# Side-chain replacements in a minibinder against a RidA family protein

The target is a RidA family protein from a Rhodospirillaceae bacterium.

Target sequence: MVKAVSEYLKGAAEVPHNRTLLFVGAQSPEDGQGQVAGDIGAQAACVWDKVAGALAQKNLEPRHIVSVDIDLVDRADIAVAVKEQERRFRHHVAQTVRITGLADERWRLQVAVVAAVTR

Starting binder sequence: MVYEVHMNGDTVEVIQLDENGGDRMRAFFRLRPDNRIKEAELRLAPGLEFSPEEIKDFIKEALRILKYVLS

Structure prediction before any mutation:
């Protein structure tokens, strides 16, 4: 990778990691083999595992999450979706739950998060 | 898709990451105090090839992220 080092060195000299965010785009409940569980709890577990994996790539953990966007197809699943989130972390985050259609008829939810290092 | 964002002073950098956490594309924005963009730069990782559509999608997402972090 070649970037304009002078543009980054201003930030490096000014501590470029003092405000670092990781935007994890919506993670579907589809596992590494393309399969989607039938029940909302199993789908949420898959999604949160994928979120945790993405965070781990940059040495972040669920405790670094500062916002969560949950898309659900069925409002009846809100309580389960929130419960599954709470199983992964307990600190307060900016949270939005939306009821909307998703790209695959099998998907009951997807989750996007933003994480921050300095939290 | 996962994006890493660095904010420092008047600059915002948005980095699109591959599945291993490596860089794909970077957008660098220098901002005025009123959040107008004074300078912008796009850099593509050496050795990778991108379609015009992929570049368009990245720029669109980078601008959306910029708006989010500036709000």
């Amino acid at each position: 990778m070649v970037k304009a080092v002078s543009e980054y060195l201003k930030g490096a000299a000014e501590v470029p990691h003092n405000r670092t965010l990781l935007f994890v785009g919506a993670q579907s409940p589809e596992d590494g083999q393309g399969q989607v569980a039938g029940d909302i709890g199993a789908q949420a577990a898959c999604v949160w595992d994928k979120v945790a994996g993405a965070l781990a790539q940059k040495n972040l953990e669920p405790r670094h999450i500062v916002s969560v966007d949950i898309d659900l197809v069925d409002r009846a699943d809100i309580a389960v979706a929130v419960k599954e989130q709470e199983r992964r972390f307990r600190h307060h985050v900016a949270q939005t739950v939306r009821i909307t259609g998703l790209a695959d008829e099998r998907w009951r939810l997807q989750v996007a998060v933003v994480a921050a290092v300095t939290r | 898709m996962v994006y890493e964002v660095h904010m420092n002073g008047d600059t915002v950098e948005v980095i699109q990451l591959d599945e291993n956490g490596g860089d794909r594309m970077r957008a660098f924005f220098r901002l005025r105090p009123d959040n107008r963009i004074k300078e912008a730069e796009l850099r593509l990782a050496p050795g990778l090839e991108f379609s015009p559509e992929e570049i368009k999608d990245f720029i669109k997402e980078a601008l959306r992220i910029l708006k989010y972090v500036l709000s």

All structures and binding outcomes described here are computed predictions, not measurements.

## 1. H6N

The binder replacement H6N leaves predicted affinity essentially unchanged. In the binder's first strand, H6 hydrogen-bonds to target T20 and rests against it. The smaller asparagine keeps the bond but not the packing, and binder Y68 also loses its hydrogen bond to target S67. Neither loss appears costly here, and the starting sequence remains the best design so far.

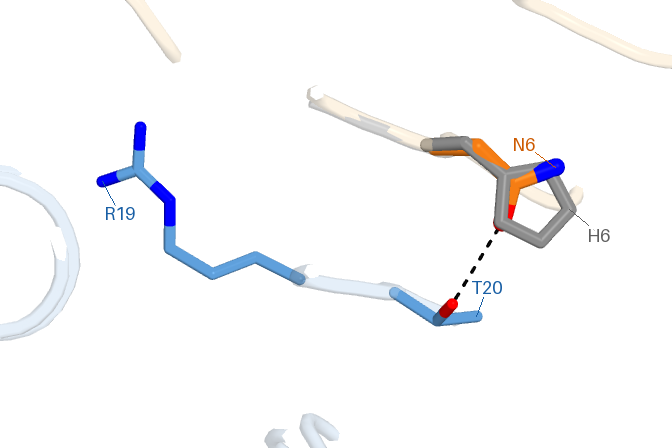
H6N near target R19 and T20, with the old binder overlaid on the new pose, the old side chain gray, the new one orange and target residues blue. The close-ups each come from a single predicted structure, whose polar contacts are dashed; the description keeps to bonds found in a majority of the models.

## 2. R26K

R26K, in the binder's third strand, is computed to be neutral. Neither arginine nor lysine makes a lasting contact with the target, and the positive charge is conserved, which plausibly explains the indifference. R26 is retained.

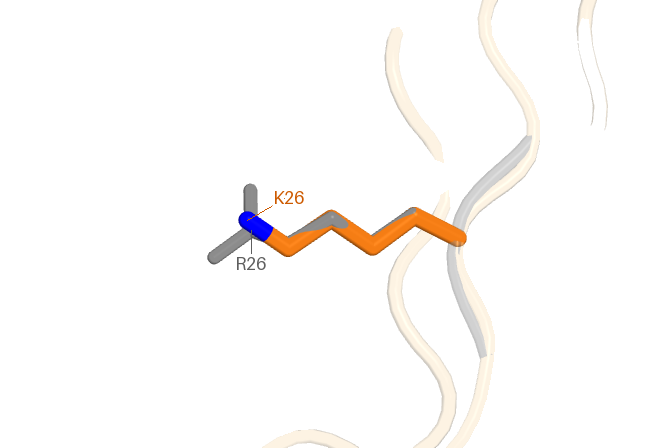
R26K, with the old binder overlaid on the new pose and no target residue close enough to draw.

## 3. R30K

The R30K variant is expected to bind about as well as the starting design. This third-strand position does not engage the target with either side chain. Elsewhere, the backbone of binder G9 gains a hydrogen bond to target N18, while binder Y68 loses its bond to target S67. The replacement is not kept.

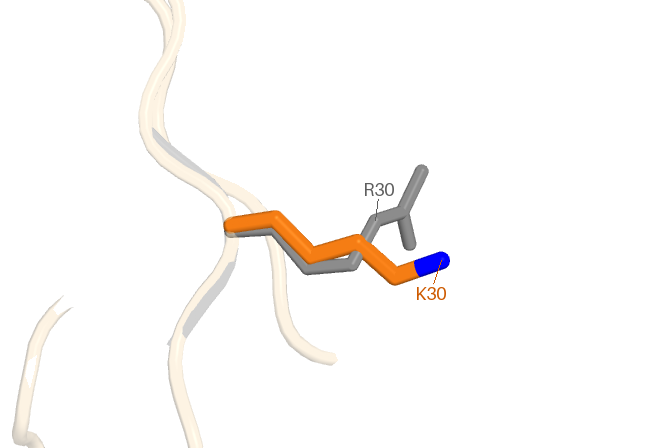
R30K in overlay, with no target residue within drawing range.

## 4. V5W

With V5W, predicted affinity decreases sharply. Binder V5, in the first strand, forms a backbone hydrogen bond with target L21 and fits its side chain against target L21 and F23. The variant cannot be placed reliably on the target, so its contacts are unknown. Tryptophan's bulky ring system probably does not fit where valine does and forces the paired strands apart. V5 stays.

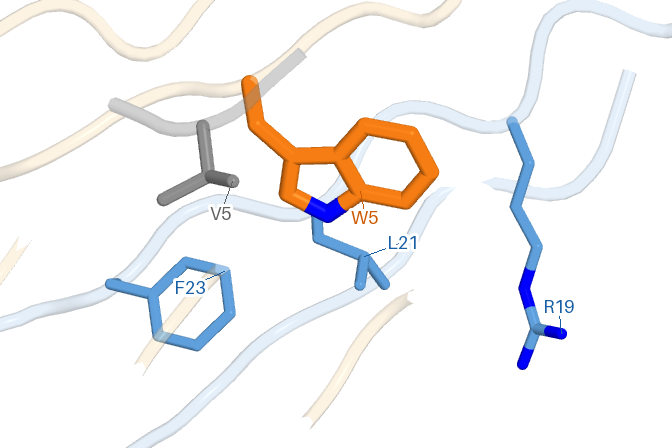
V5W, shown with target R19, L21 and F23.

## 5. M1L and V69A

Together, M1L and V69A are predicted to diminish binding greatly. At the binder's N-terminus, M1 pairs through its backbone with target G25, while V69, in the binder's helix, lies against target F23. No dependable binding arrangement emerges for the variant, which is discarded. Alanine may cover the aromatic ring too poorly, but the effects of the two replacements cannot be separated.

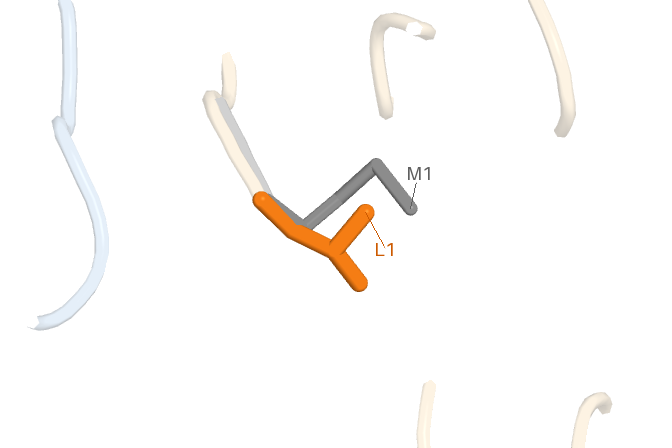
M1L, with no target residue near enough to appear.

## 6. E41F

E41F is computed to be unfavorable. E41 sits in the binder's fourth strand without any persistent target contact, and the variant's position on the target is uncertain, so contacts do not explain the decline. A large hydrophobic group may be ill suited to this part of the binder. The starting design is kept.

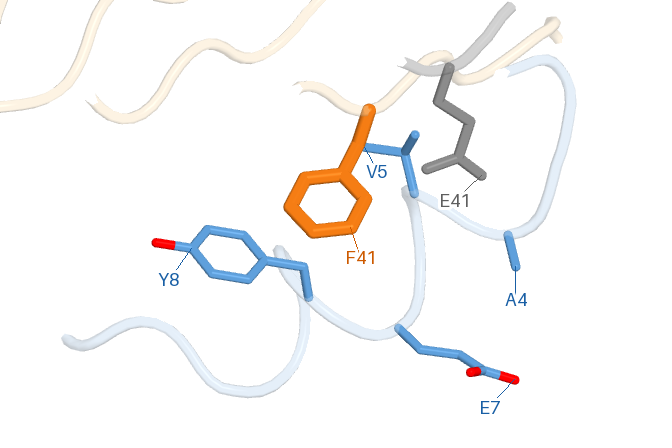
E41F, shown with target A4, V5, E7 and Y8.

## 7. D23M

Predicted affinity holds level with D23M. The replacement trades a negative charge for a flexible, nonpolar side chain in a binder loop, but neither residue touches the target consistently. The interface seems not to depend on this charge, and the variant is set aside.

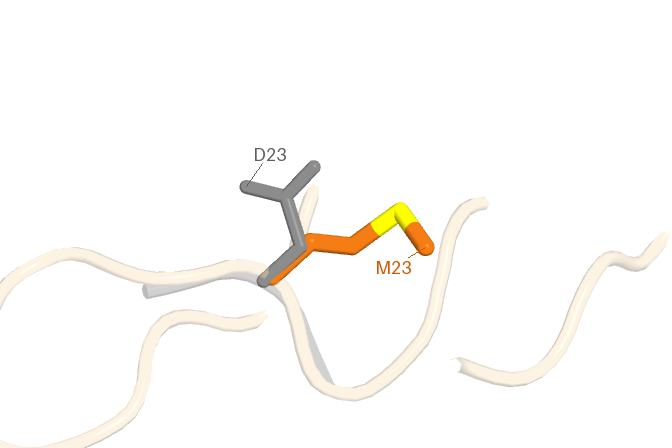
D23M in overlay, with no target residue close enough to show.

## 8. R43F

R43F is predicted to have no appreciable effect on binding. This fourth-strand position has no stable target contact before or after. Unlike binder position 41, it tolerates phenylalanine, although the ring finds no partner on the target. The best design so far is still the starting one.

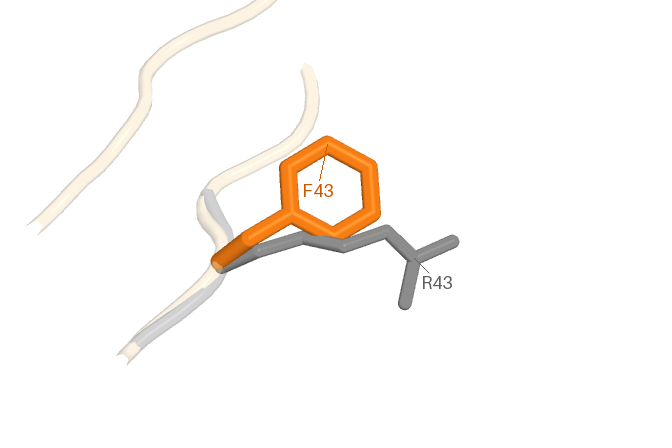
R43F in overlay, with no target residue in drawing range.

## 9. E4D and L17W

The variant carrying E4D and L17W is expected to be a much weaker binder. First-strand E4 lies against target L22 and K58 and forms a salt bridge with that lysine, which binder L17 also touches from the second strand. The variant has no trustworthy pose and is dropped. The shorter aspartate may fail to reach these partners, or tryptophan may crowd K58; either or both could be responsible.

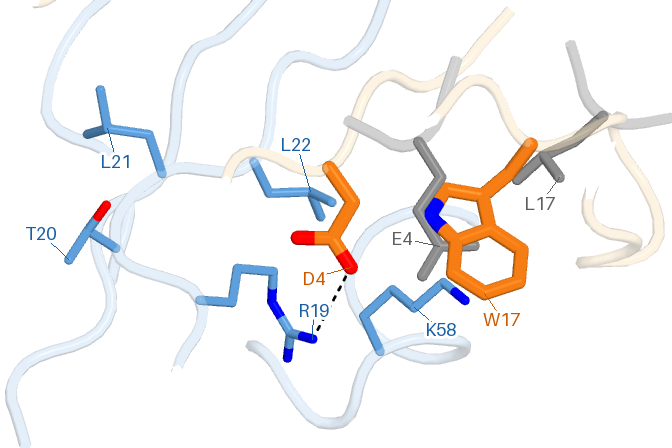
E4D and L17W, shown with target R19, T20, L21, L22 and K58.

## 10. F28T and E41L

Predicted affinity decreases when F28T and E41L are combined. The original residues, in the binder's third and fourth strands, have no regular contact with the target, and the variant's placement is unreliable, leaving no explanation in the contacts. The result resembles that of E41F, which also makes position 41 hydrophobic, but removing the F28 ring could equally disturb the binder's fold. Neither replacement is kept.

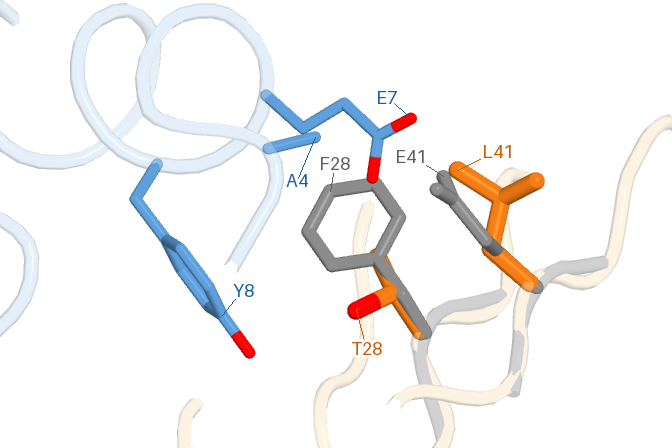
F28T and E41L, with the variant overlaid on the earlier design's pose beside target A4, E7 and Y8.

## 11. M7I and R43E

M7I with R43E is computed to make little difference. In the binder's first strand, isoleucine reproduces methionine's backbone hydrogen bond with target R19 and its packing against target R19 and L21. Binder position 43 stays out of the interface despite its reversed charge. The unchanged contacts fit the outcome, and the pair is not carried forward.

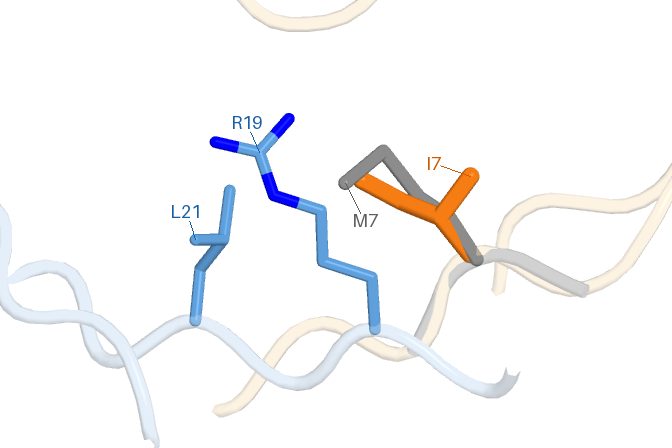
M7I, shown with target R19 and L21.

## 12. M7V

M7V is predicted to boost binding. Valine keeps the backbone bond and side-chain contact with target R19 but no longer reaches target L21. Elsewhere, binder Y3 now settles against target F23, and binder Y68 against target V114. Valine is branched and well suited to strands, but so is isoleucine, which brings no gain alongside R43E. Its smaller size may therefore be what helps, perhaps by letting the binder seat more closely. This variant becomes the best design so far.

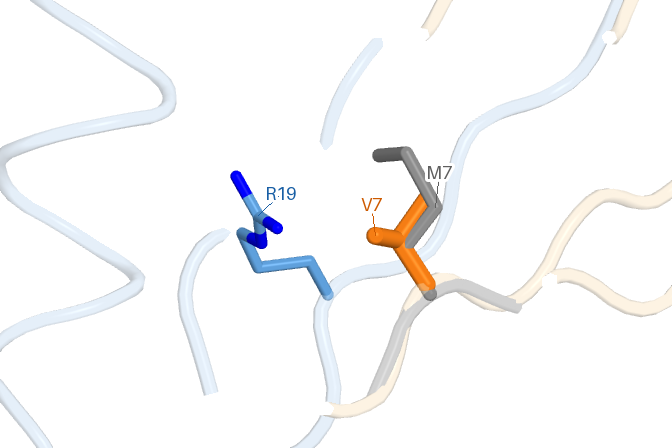
M7V beside target R19, with the old binder overlaid on the new pose.

## 13. H6N

When H6N is added to the M7V design, predicted affinity increases. As before, asparagine preserves the hydrogen bond to target T20 and gives up histidine's packing there. This time binder V69 gains a contact with target L21, while binder Y3 loses its packing against target F23. Since the same replacement is neutral in the starting design, its benefit appears to depend on the neighboring V7, possibly through a small shift in how the binder sits. Both replacements are carried forward.

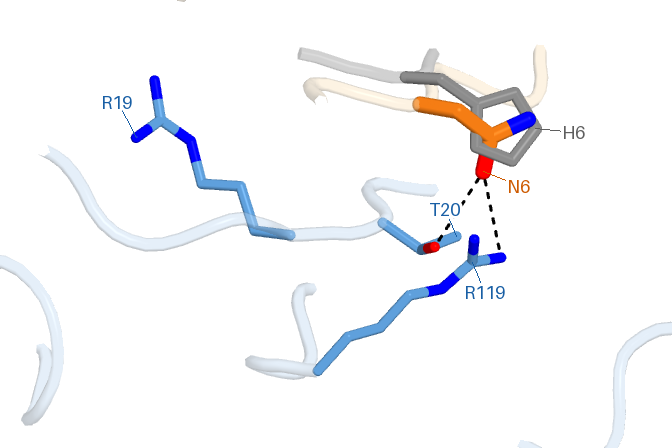
H6N, shown with target R19, T20 and R119.

## 14. M1S

M1S yields what is expected to be a weaker binder than the best design so far. Serine maintains the backbone hydrogen bond with target G25, and binder Y3 even regains its packing against target F23. These contacts do not account for the decline. M1 is retained.

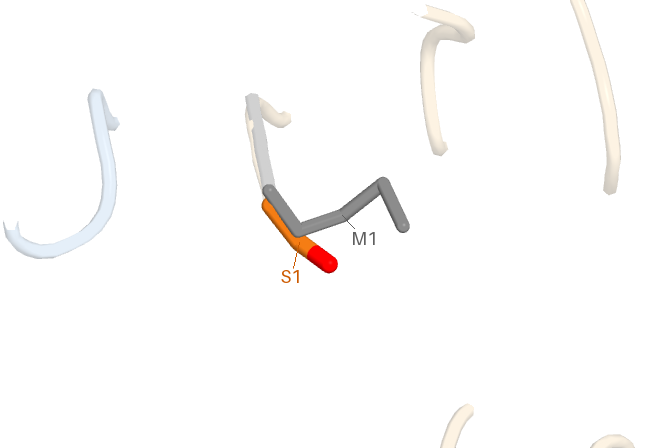
M1S, with no target residue close enough to draw.

## 15. E4L and E41D

The combination of E4L and E41D is computed to be favorable. In the best design so far, binder E4 contributes only its salt bridge with target K58. Leucine gives up that bridge and nestles against target L22 and K58, while binder position 41 remains acidic and without a steady partner. Lysine has a long hydrocarbon stem, so together with L22 it can offer a nonpolar surface suited to leucine. This makes E4L the likelier source of the gain, although no variant isolates it. Both replacements join the best design so far.

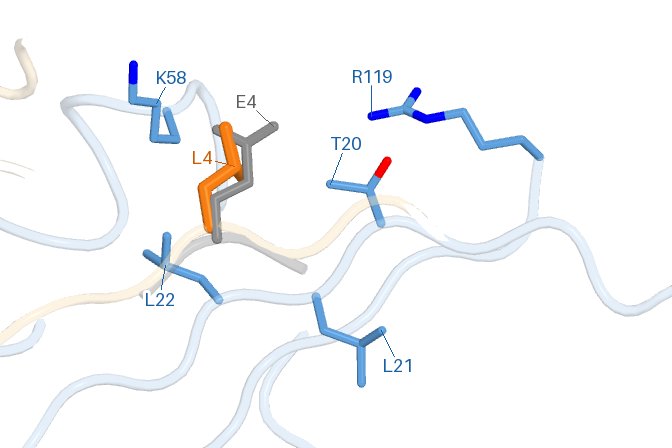
E4L, shown with target T20, L21, L22, K58 and R119.

## 16. L4S and E19I

L4S and E19I together are predicted to diminish binding severely. Where binder L4 fits against target L22 and K58, the small, polar serine only grazes target T20, L21 and L22. Position 19, in a binder loop, keeps its backbone hydrogen bond to target Q57. Lost hydrophobic packing at position 4 is a plausible cause, but E19I may contribute too. The variant is rejected.

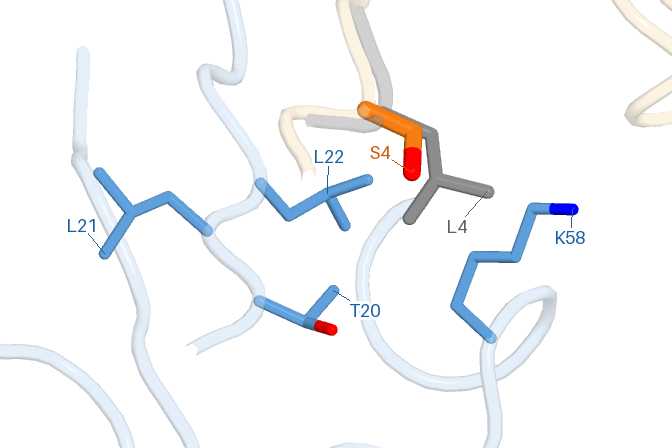
L4S, shown with target T20, L21, L22 and K58.

## 17. E19R

With E19R alone, predicted affinity decreases. The backbone hydrogen bond to target Q57 survives, so no lost contact explains the result. One possibility is that a negative charge suits this loop, which runs near target K58; both E19R and E19I remove that charge. E19 stays.

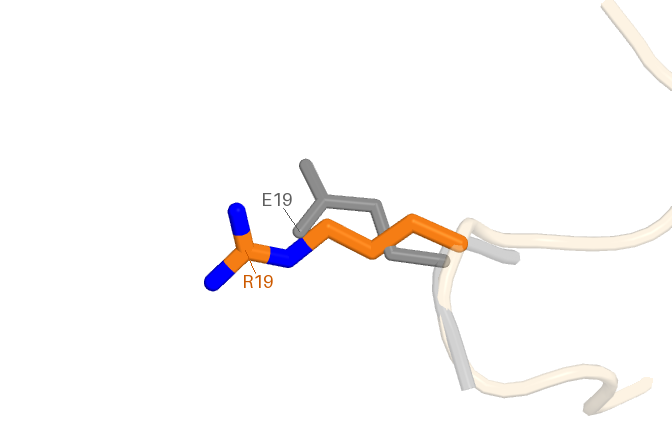
E19R, with no target residue near enough to appear.

## What the target wants from a binder

The best design overall is variant 15, which carries E4L, H6N, M7V and E41D. It is expected to be a much stronger binder than the starting design, and its interface is modelled with confidence.

Final binder sequence: MVYLVNVNGDTVEVIQLDENGGDRMRAFFRLRPDNRIKEADLRLAPGLEFSPEEIKDFIKEALRILKYVLS

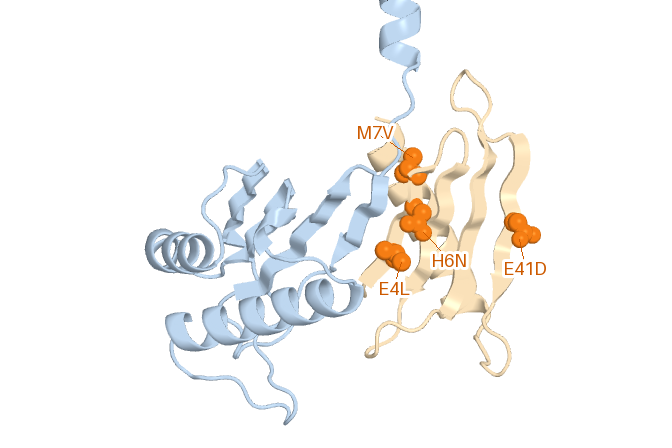
The final complex, with the target pale blue, the binder pale orange and the side chains that differ from the start as orange spheres.

The predictions favor a binder whose first strand pairs with a target strand, through backbone hydrogen bonds from binder positions 1, 3, 5 and 7 to target G25, F23, L21 and R19, respectively. Hydrophobic side chains cover both sides of this pairing. On one, binder Y3, V5, I65, Y68 and V69 gather around target F23, with further contacts to target L21 and V114. On the other, binder V2, L4 and L17 cover the patch formed by target L22, V24 and K58. The loop backbones of binder G9, E19 and G21 add hydrogen bonds at target N18, Q57 and K58.

The preferred side chains are modest in size: valine at binder positions 5 and 7, asparagine at 6 to bond with target T20 once V7 is present, and probably leucine at 4. The predictions also favor keeping M1, E19 and an acidic residue at 41, for reasons the contacts leave open. They argue against tryptophan at 5 and, on the evidence of paired replacements only, against short polar residues at 4, tryptophan at 17, threonine at 28 and alanine at 69. The replacements tried at positions 23, 26, 30 and 43, outside the interface, bring no predicted gain.